Substitutions in a nanobody against a DUF3310 domain-containing protein

The target is a DUF3310 domain-containing protein from uncultured Mitsuokella sp.

Target sequence: MADVIHPAYYNSKSGRDVIEVAMDFGLNVFQFNTLKYLVRAGRKDPSKTLEDISKAEEYLERWKDYVKKEGRG

Starting nanobody, numbered sequentially rather than by an antibody scheme: QVQLVETGGGLVQAGGSLRLSCAASGNTSNIQAIGWYRQAPGKQRELVAAIDSDGDTMYADSVQGRFTISRDNAKNAVYLQMNSLTPEDTAVYFCNALQKRSPTSPDFYVYWGQGTQVTVSS

Predicted starting complex, target first:
């Protein structure tokens, strides 16, 4: 039963997806992209696990920069 | 603001195919994800397929291998090719998009189309 086409690594076992989570929780672009890369890390392409982690870190850093510019902290 | 208009729904025999189109108009810059959800009577809305700004595609398990999402940036359109349809695919199909509110805002506007009915007879 191995399906080479699109294993369910972007979907939870309950059938939810990252886009639906973003809408349900009102996630912003930083949160959405961080979650996307965390879910994908090590699952979509294991040879790119560090790259996916690095992208998640990048979006967290961009979010911190945004908060600093808004004077919140 | 973005307006999303679905076309291509209709009645089709089981085993048949349909191609849905979602045309986006208005200010379509900074769309971060766009795709298709569906809702059958008495059921919760569920994701069918989506494509994000990185070009990554997502599919529900129930449509994997049968449906294909694609984007035509020149026409500001997203398509859902639906093959090997079964009566369980009968639903209203909605186009949905997430767009940044401005180049500097991290928040999204969420848009929904009016929906197009797909009915698959046995």
């Amino acid at each position: 039963m191995a399906d080479v086409i699109h294993p369910a690594y972007y979907n939870s076992k309950s059938g939810r997806d990252v886009i639906e989570v973003a809408m349900d929780f009102g996630l912003n672009v930083f949160q959405f992209n961080t979650l996307k890369y965390l879910v994908r890390a090590g699952r979509k392409d294991p040879s790119k696990t560090l790259e996916d982690i690095s992208k998640a870190e990048e979006y967290l850093e961009r979010w911190k920069d945004y908060v600093k510019k808004e004077g919140r902290g | 603001q973005v307006q999303l208009v679905e076309t291509g729904g209709g009645l089709v025999q089981a085993g048949g195919s349909l191609r849905l189109s979602c045309a986006a108009s208005g200010n379509t810059s900074n769309i971060q994800a766009i795709g298709w959800y569906r809702q059958a009577p008495g059921k919760q809305r569920e994701l069918v397929a989506a494509i994000d700004s990185d070009g990554d595609t997502m599919y529900a398990d129930s449509v994997q291998g049968r449906f294909t999402i694609s984007r035509d940036n020149a026409k500001n359109a997203v398509y859902l090719q639906m093959n090997s349809l079964t009566p369980e695919d009968t639903a209203v199909y909605f186009c949905n998009a997430l767009q940044k509110r401005s180049p500097t805002s991290p928040d999204f506007y969420v848009y929904w189309g009016q929906g197009t009915q797909v009915t698959v007879s046995s």

All structures here are computed, and each substitution's effect is inferred from those predictions rather than measured.

Round 1. Q: The binder's P106, in CDR3, rests against target N28, F30 and Y66 and shares a backbone hydrogen bond with V29. Will the target be bound less tightly after P106G? A: No, about equally tightly, as predicted. The binder docks differently, however, with G106 only grazing target A22, G26 and L27, so the tie says little about proline's value in the original pose. The starting sequence remains the working design.

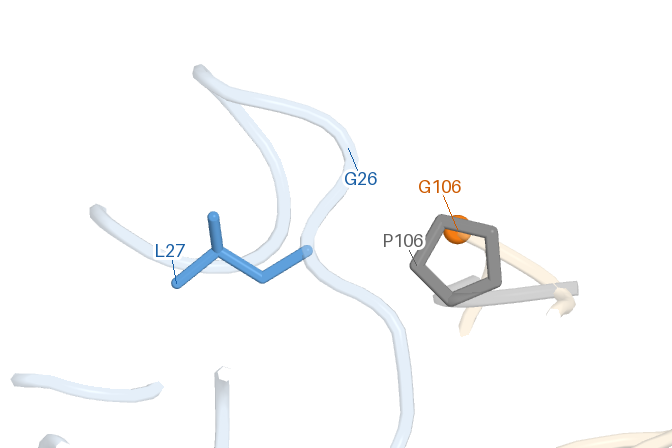
P106G near target G26 and L27, with the old binder laid onto the new pose (old side chain gray, new orange, target residues blue). Throughout, dashed lines are the polar contacts of just the one model drawn; the description keeps to bonds found in a majority of the models.

Round 2. Q: The binder's F108, in CDR3, lies against target L27, N28, V29 and F32. In which direction does F108K shift affinity? A: Downward; predicted affinity drops, and no reliable pose emerges. This largely nonpolar patch probably accommodates a charge poorly. F108 stays.

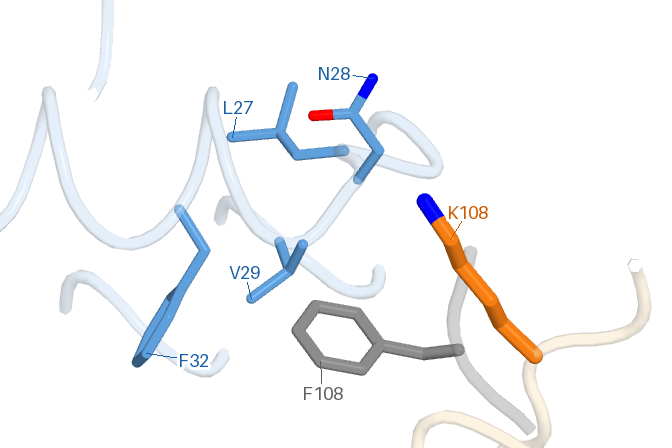
F108K laid onto the earlier design's pose, beside target L27, N28, V29 and F32.

Round 3. Q: The binder's D107, next to F108, just brushes target N28. With D107E+F108K, is binding tightened or loosened? A: Loosened, by the look of the model, which again settles on no dependable pose. F108K does this alone, so little can be learned about E107 except that it offers no rescue. Neither substitution is kept.

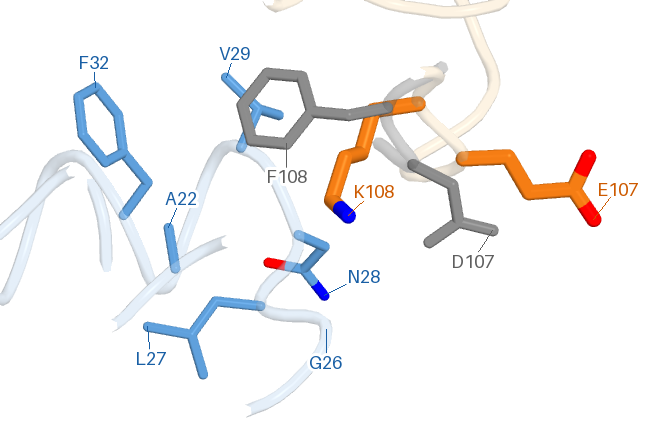
D107E+F108K laid onto the earlier design's pose, with target residues including L27, N28, V29 and F32.

Round 4. Q: The binder's Y59, in CDR2, hydrogen-bonds through its backbone to target N11, while F108 covers the patch around target V29. Is a colleague right that Y59W+F108L binds more poorly than the working design? A: No, it is predicted to bind far more strongly. W59 retains the backbone bond, and L108 keeps target N28, V29 and F32 while leaving L27. Binder Q32 gains a hydrogen bond to target N33, and binder L98 reaches target F32, although binder D56 loses its salt bridge to target K36. The smaller leucine may let neighboring residues settle closer, but the credit cannot be divided between the substitutions. This becomes the working design.

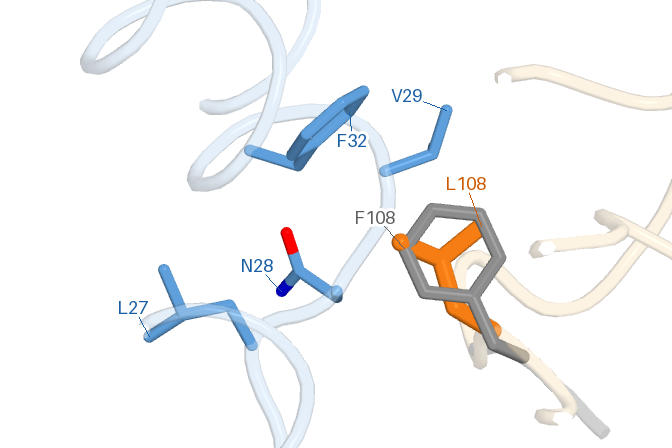
F108L with target L27, N28, V29 and F32.

Round 5. Q: The binder's V110, in CDR3, sits against target M23. Can I order V110P without worrying about losing binding? A: No, binding is expected to drop. P110 hardly reaches the methionine, and binder A33 and Y37 lose target I19 and D17, respectively, despite gains elsewhere. Proline probably constrains the backbone while covering M23 less well. V110 stays.

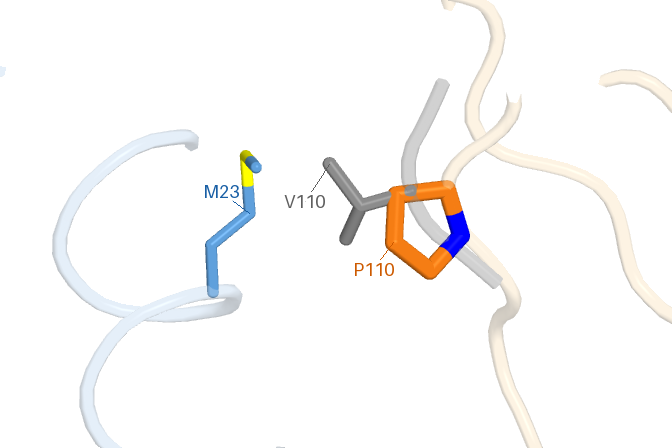
V110P beside target M23.

Round 6. Q: In CDR2, binder D52 forms a salt bridge with target K36, and binder W59 has its backbone bond to target N11. Will the target be bound less tightly after D52N+W59Y? A: Yes, far less tightly in the prediction, with no trustworthy pose. Asparagine lacks the charge that pairs with K36, a plausible cause, but losing the tryptophan may also matter. Both substitutions are discarded.

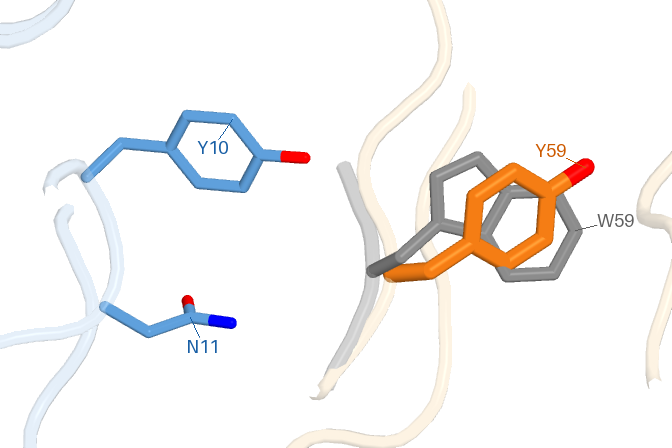
W59Y laid onto the earlier design's pose, near target Y10 and N11.

Round 7. Q: Binder D56, in CDR2, forms a salt bridge with target R40, and binder L98, in CDR3, contacts target I19, M23 and F32. Which way does D56S+L98V shift affinity? A: Downward, according to the model. S56 trades the salt bridge for a hydrogen bond to target K44, and the shorter V98 only skims target I19. Lost charge pairing, lost nonpolar contact or both could be responsible. The working design is unchanged.

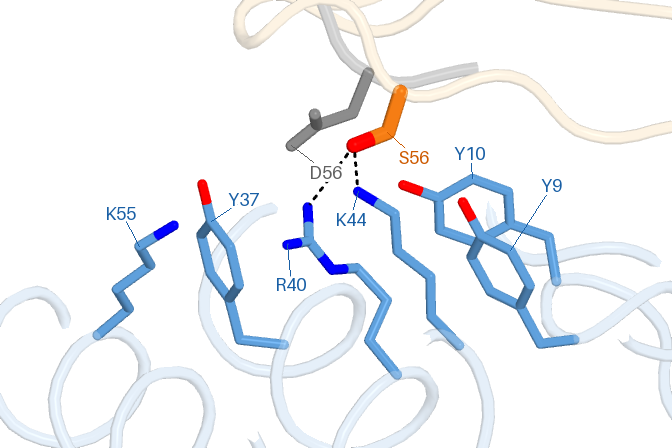
D56S among target residues including Y10, Y37, R40 and K44.

Round 8. Q: Binder D56 pairs with target R40, and binder L108 nestles against target N28, V29 and F32. With D56W+L108M, is binding tightened or loosened? A: Loosened, as modelled. W56 lies against R40 without offering a countercharge, though binder D52 now pairs with that arginine. M108 keeps leucine's partners, while binder W59 loses its bond to target N11. The visible losses point toward CDR2, but methionine's flexibility could also cost something. Neither substitution is kept.

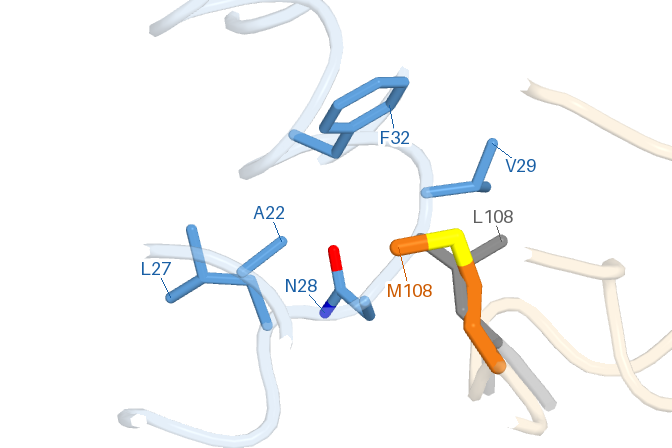
L108M with target A22, L27, N28, V29 and F32.

Round 9. Q: Binder P106 and L108 together cover target N28, V29, F30, F32 and Y66. Is my colleague right to expect poorer binding from P106N+L108N? A: Yes, predicted binding is much poorer, and the binder finds no convincing placement. Two polar amides probably make a poor cover for this mostly hydrophobic surface, though their separate effects are unknown. The working design stands.

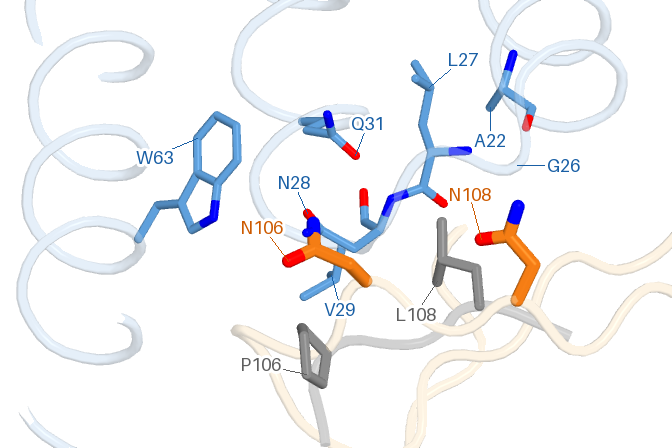
P106N+L108N laid onto the earlier design's pose, with target residues including L27, N28 and V29.

Round 10. Q: The binder's T104, in CDR3, only grazes target Y66 and E70. Can I order T104S without fear of losing binding? A: Yes, predicted binding holds about steady. S104 still brushes Y66, and a methyl group at the edge of the interface seems to matter little. With no clear gain, T104 stays.

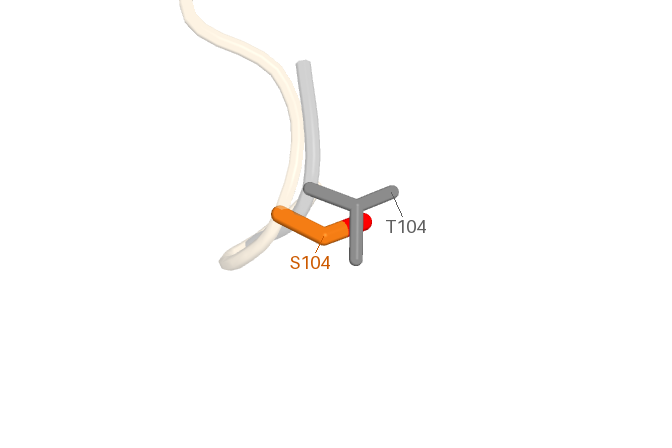
T104S, with no target residue close enough to be drawn.

Round 11. Q: In CDR3, binder D107 lightly touches target N28, and binder Y109 has no consistent target contact. Will the target be bound less tightly after D107E+Y109V? A: No, more tightly, by prediction. E107 still only brushes N28, and V109 makes no lasting contact either. The contacts do not explain the gain, although a change in the loop's preferred shape is possible. The pair enters the working design.

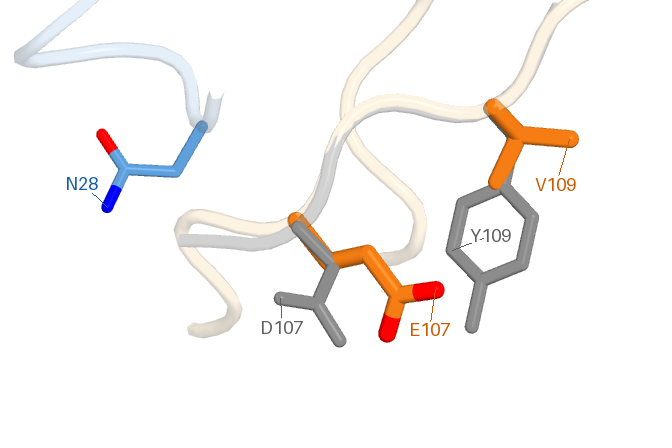
D107E+Y109V near target N28.

Round 12. Q: Binder P106 sits against target N28, F30 and Y66, and binder L108 against target N28, V29 and F32. In which direction does P106W+L108Y move affinity? A: Sharply downward in the model, with no reliable pose. Phenylalanine was accommodated at 108, so a ring is not excluded there, but two bulky aromatics together may crowd the site or distort the loop. Both are rejected.

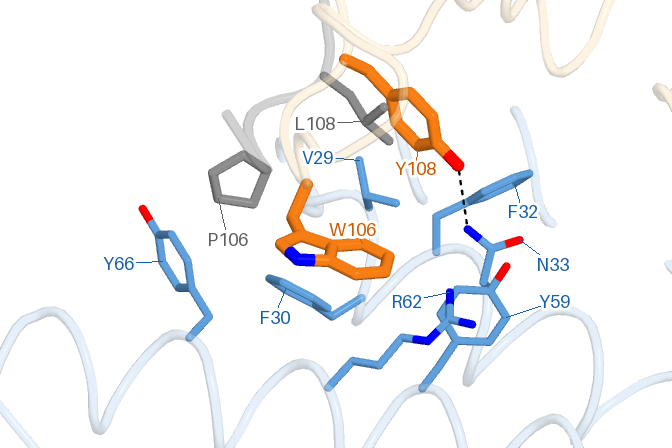
P106W+L108Y with target residues including V29, F30, F32 and Y66.

Round 13. Q: Binder D52 pairs with target K36, and binder P106 combines ring packing with a backbone bond to target V29. With D52G+P106G, is binding tightened or loosened? A: Greatly loosened, the prediction suggests. G52 has no stable contact. G106 keeps the V29 bond and adds a backbone bond to target Y66, but loses proline's packing. Since P106G alone was about neutral, suspicion falls on the lost salt bridge, although that earlier result involved a different sequence and pose. Neither is carried forward.

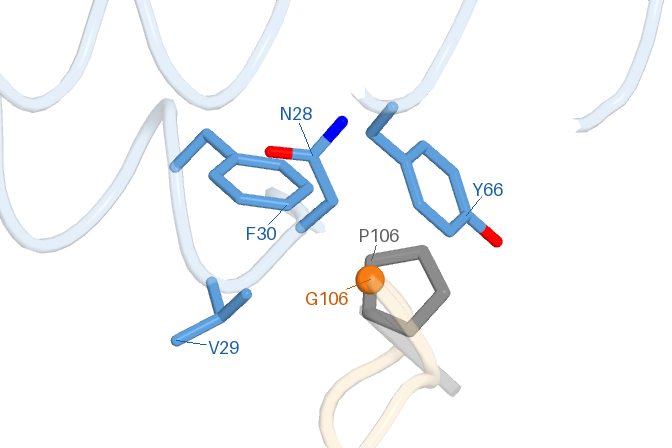
P106G with target N28, V29, F30 and Y66.

Round 14. Q: The binder's M58, in CDR2, touches target I19. A colleague thinks M58H binds more poorly than the working design; is that so? A: No, it is predicted to bind more strongly. H58 contacts target Y10, D17 and I19 and hydrogen-bonds to D17. Binder L47 gains contact with target E20, and binder D56 bonds to target Y10, while binder Y37 loses its D17 bond and binder W112 leaves target M23. A flat ring that can also donate a hydrogen bond seems to suit this mixed surface. H58 joins the working design.

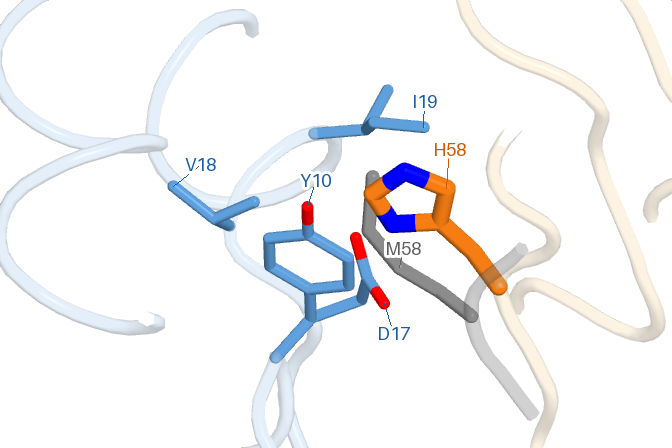
M58H with target Y10, D17, V18 and I19.

Round 15. Q: Binder H58 spans target Y10, D17 and I19. Can I order H58T without risking binding? A: No, predicted binding falls steeply. T58 touches only Y10, and the gains at binder L47 and D56 disappear. Threonine can form hydrogen bonds but is probably too short to reach across this site. H58 stays.

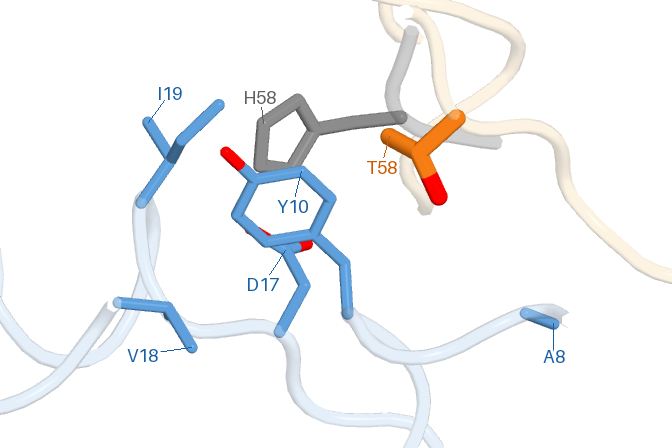
H58T with target residues including Y10, D17 and I19.

Round 16. Q: Binder H58 hydrogen-bonds to target D17 while touching Y10 and I19, and binder E107 grazes target N28. Will the target be bound less tightly after H58K+E107K? A: Yes, much less tightly, as computed. K58 touches only Y10 and forms no salt bridge with D17, while K107 still just brushes N28. The losses mirror those with threonine, suggesting that length and charge cannot replace histidine's shape, though the charge reversal at 107 may contribute. Neither is kept.

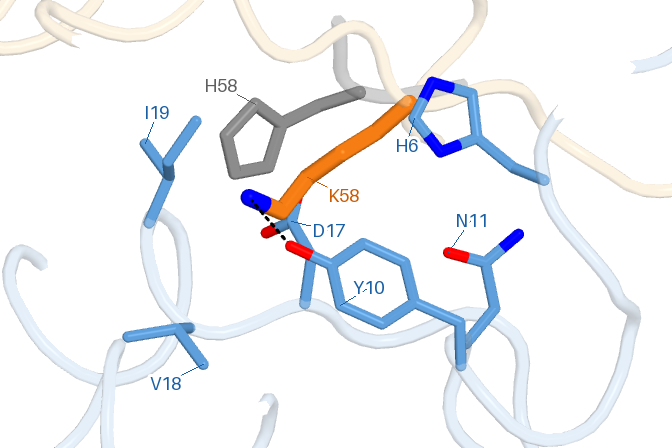
H58K with target residues including Y10, N11, D17 and I19.

The best design overall is the one from round 14, carrying M58H+Y59W+D107E+F108L+Y109V. It has a confidently modelled interface and is predicted to bind far better than the starting nanobody.

Final sequence: QVQLVETGGGLVQAGGSLRLSCAASGNTSNIQAIGWYRQAPGKQRELVAAIDSDGDTHWADSVQGRFTISRDNAKNAVYLQMNSLTPEDTAVYFCNALQKRSPTSPELVVYWGQGTQVTVSS

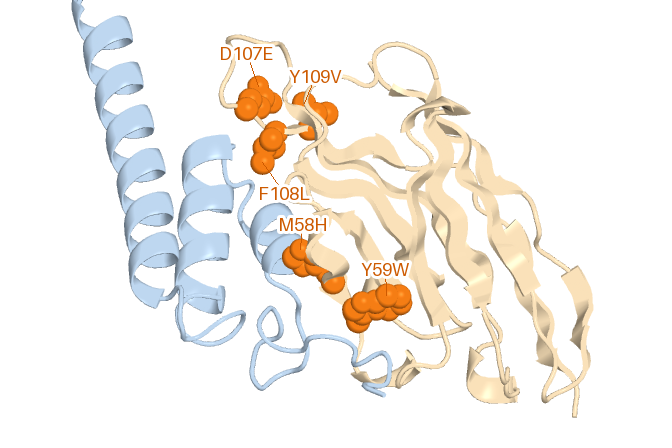
The whole final complex, with the target pale blue, the binder pale orange and side chains that differ from the start as orange spheres.

The predictions favor a binder that matches three surfaces of this target. The basic patch of K36, R40 and K44 suits aspartates at binder positions 52, 54 and 56, although 54 was never varied and the others changed only in pairs. Target Y10, D17 and I19 favor histidine at binder 58, the clearest single gain. Beside it, binder W59 bonds to target N11 and, in the final model, rests against H6 and P7.

The largely nonpolar surface around target I19, M23, V29, F30 and F32 favors moderately sized hydrophobic side chains: binder L98, P106, L108 and V110. Binder E107 and V109 help as a pair for unclear reasons, and 104 tolerates threonine or serine. The predictions argue against lysine at 108, threonine at 58 and proline at 110. With less certainty about the individual cause, they also disfavor lysine at 58, shortening L98, removing the CDR2 negative charges, and placing two polar or two bulky residues at 106 and 108.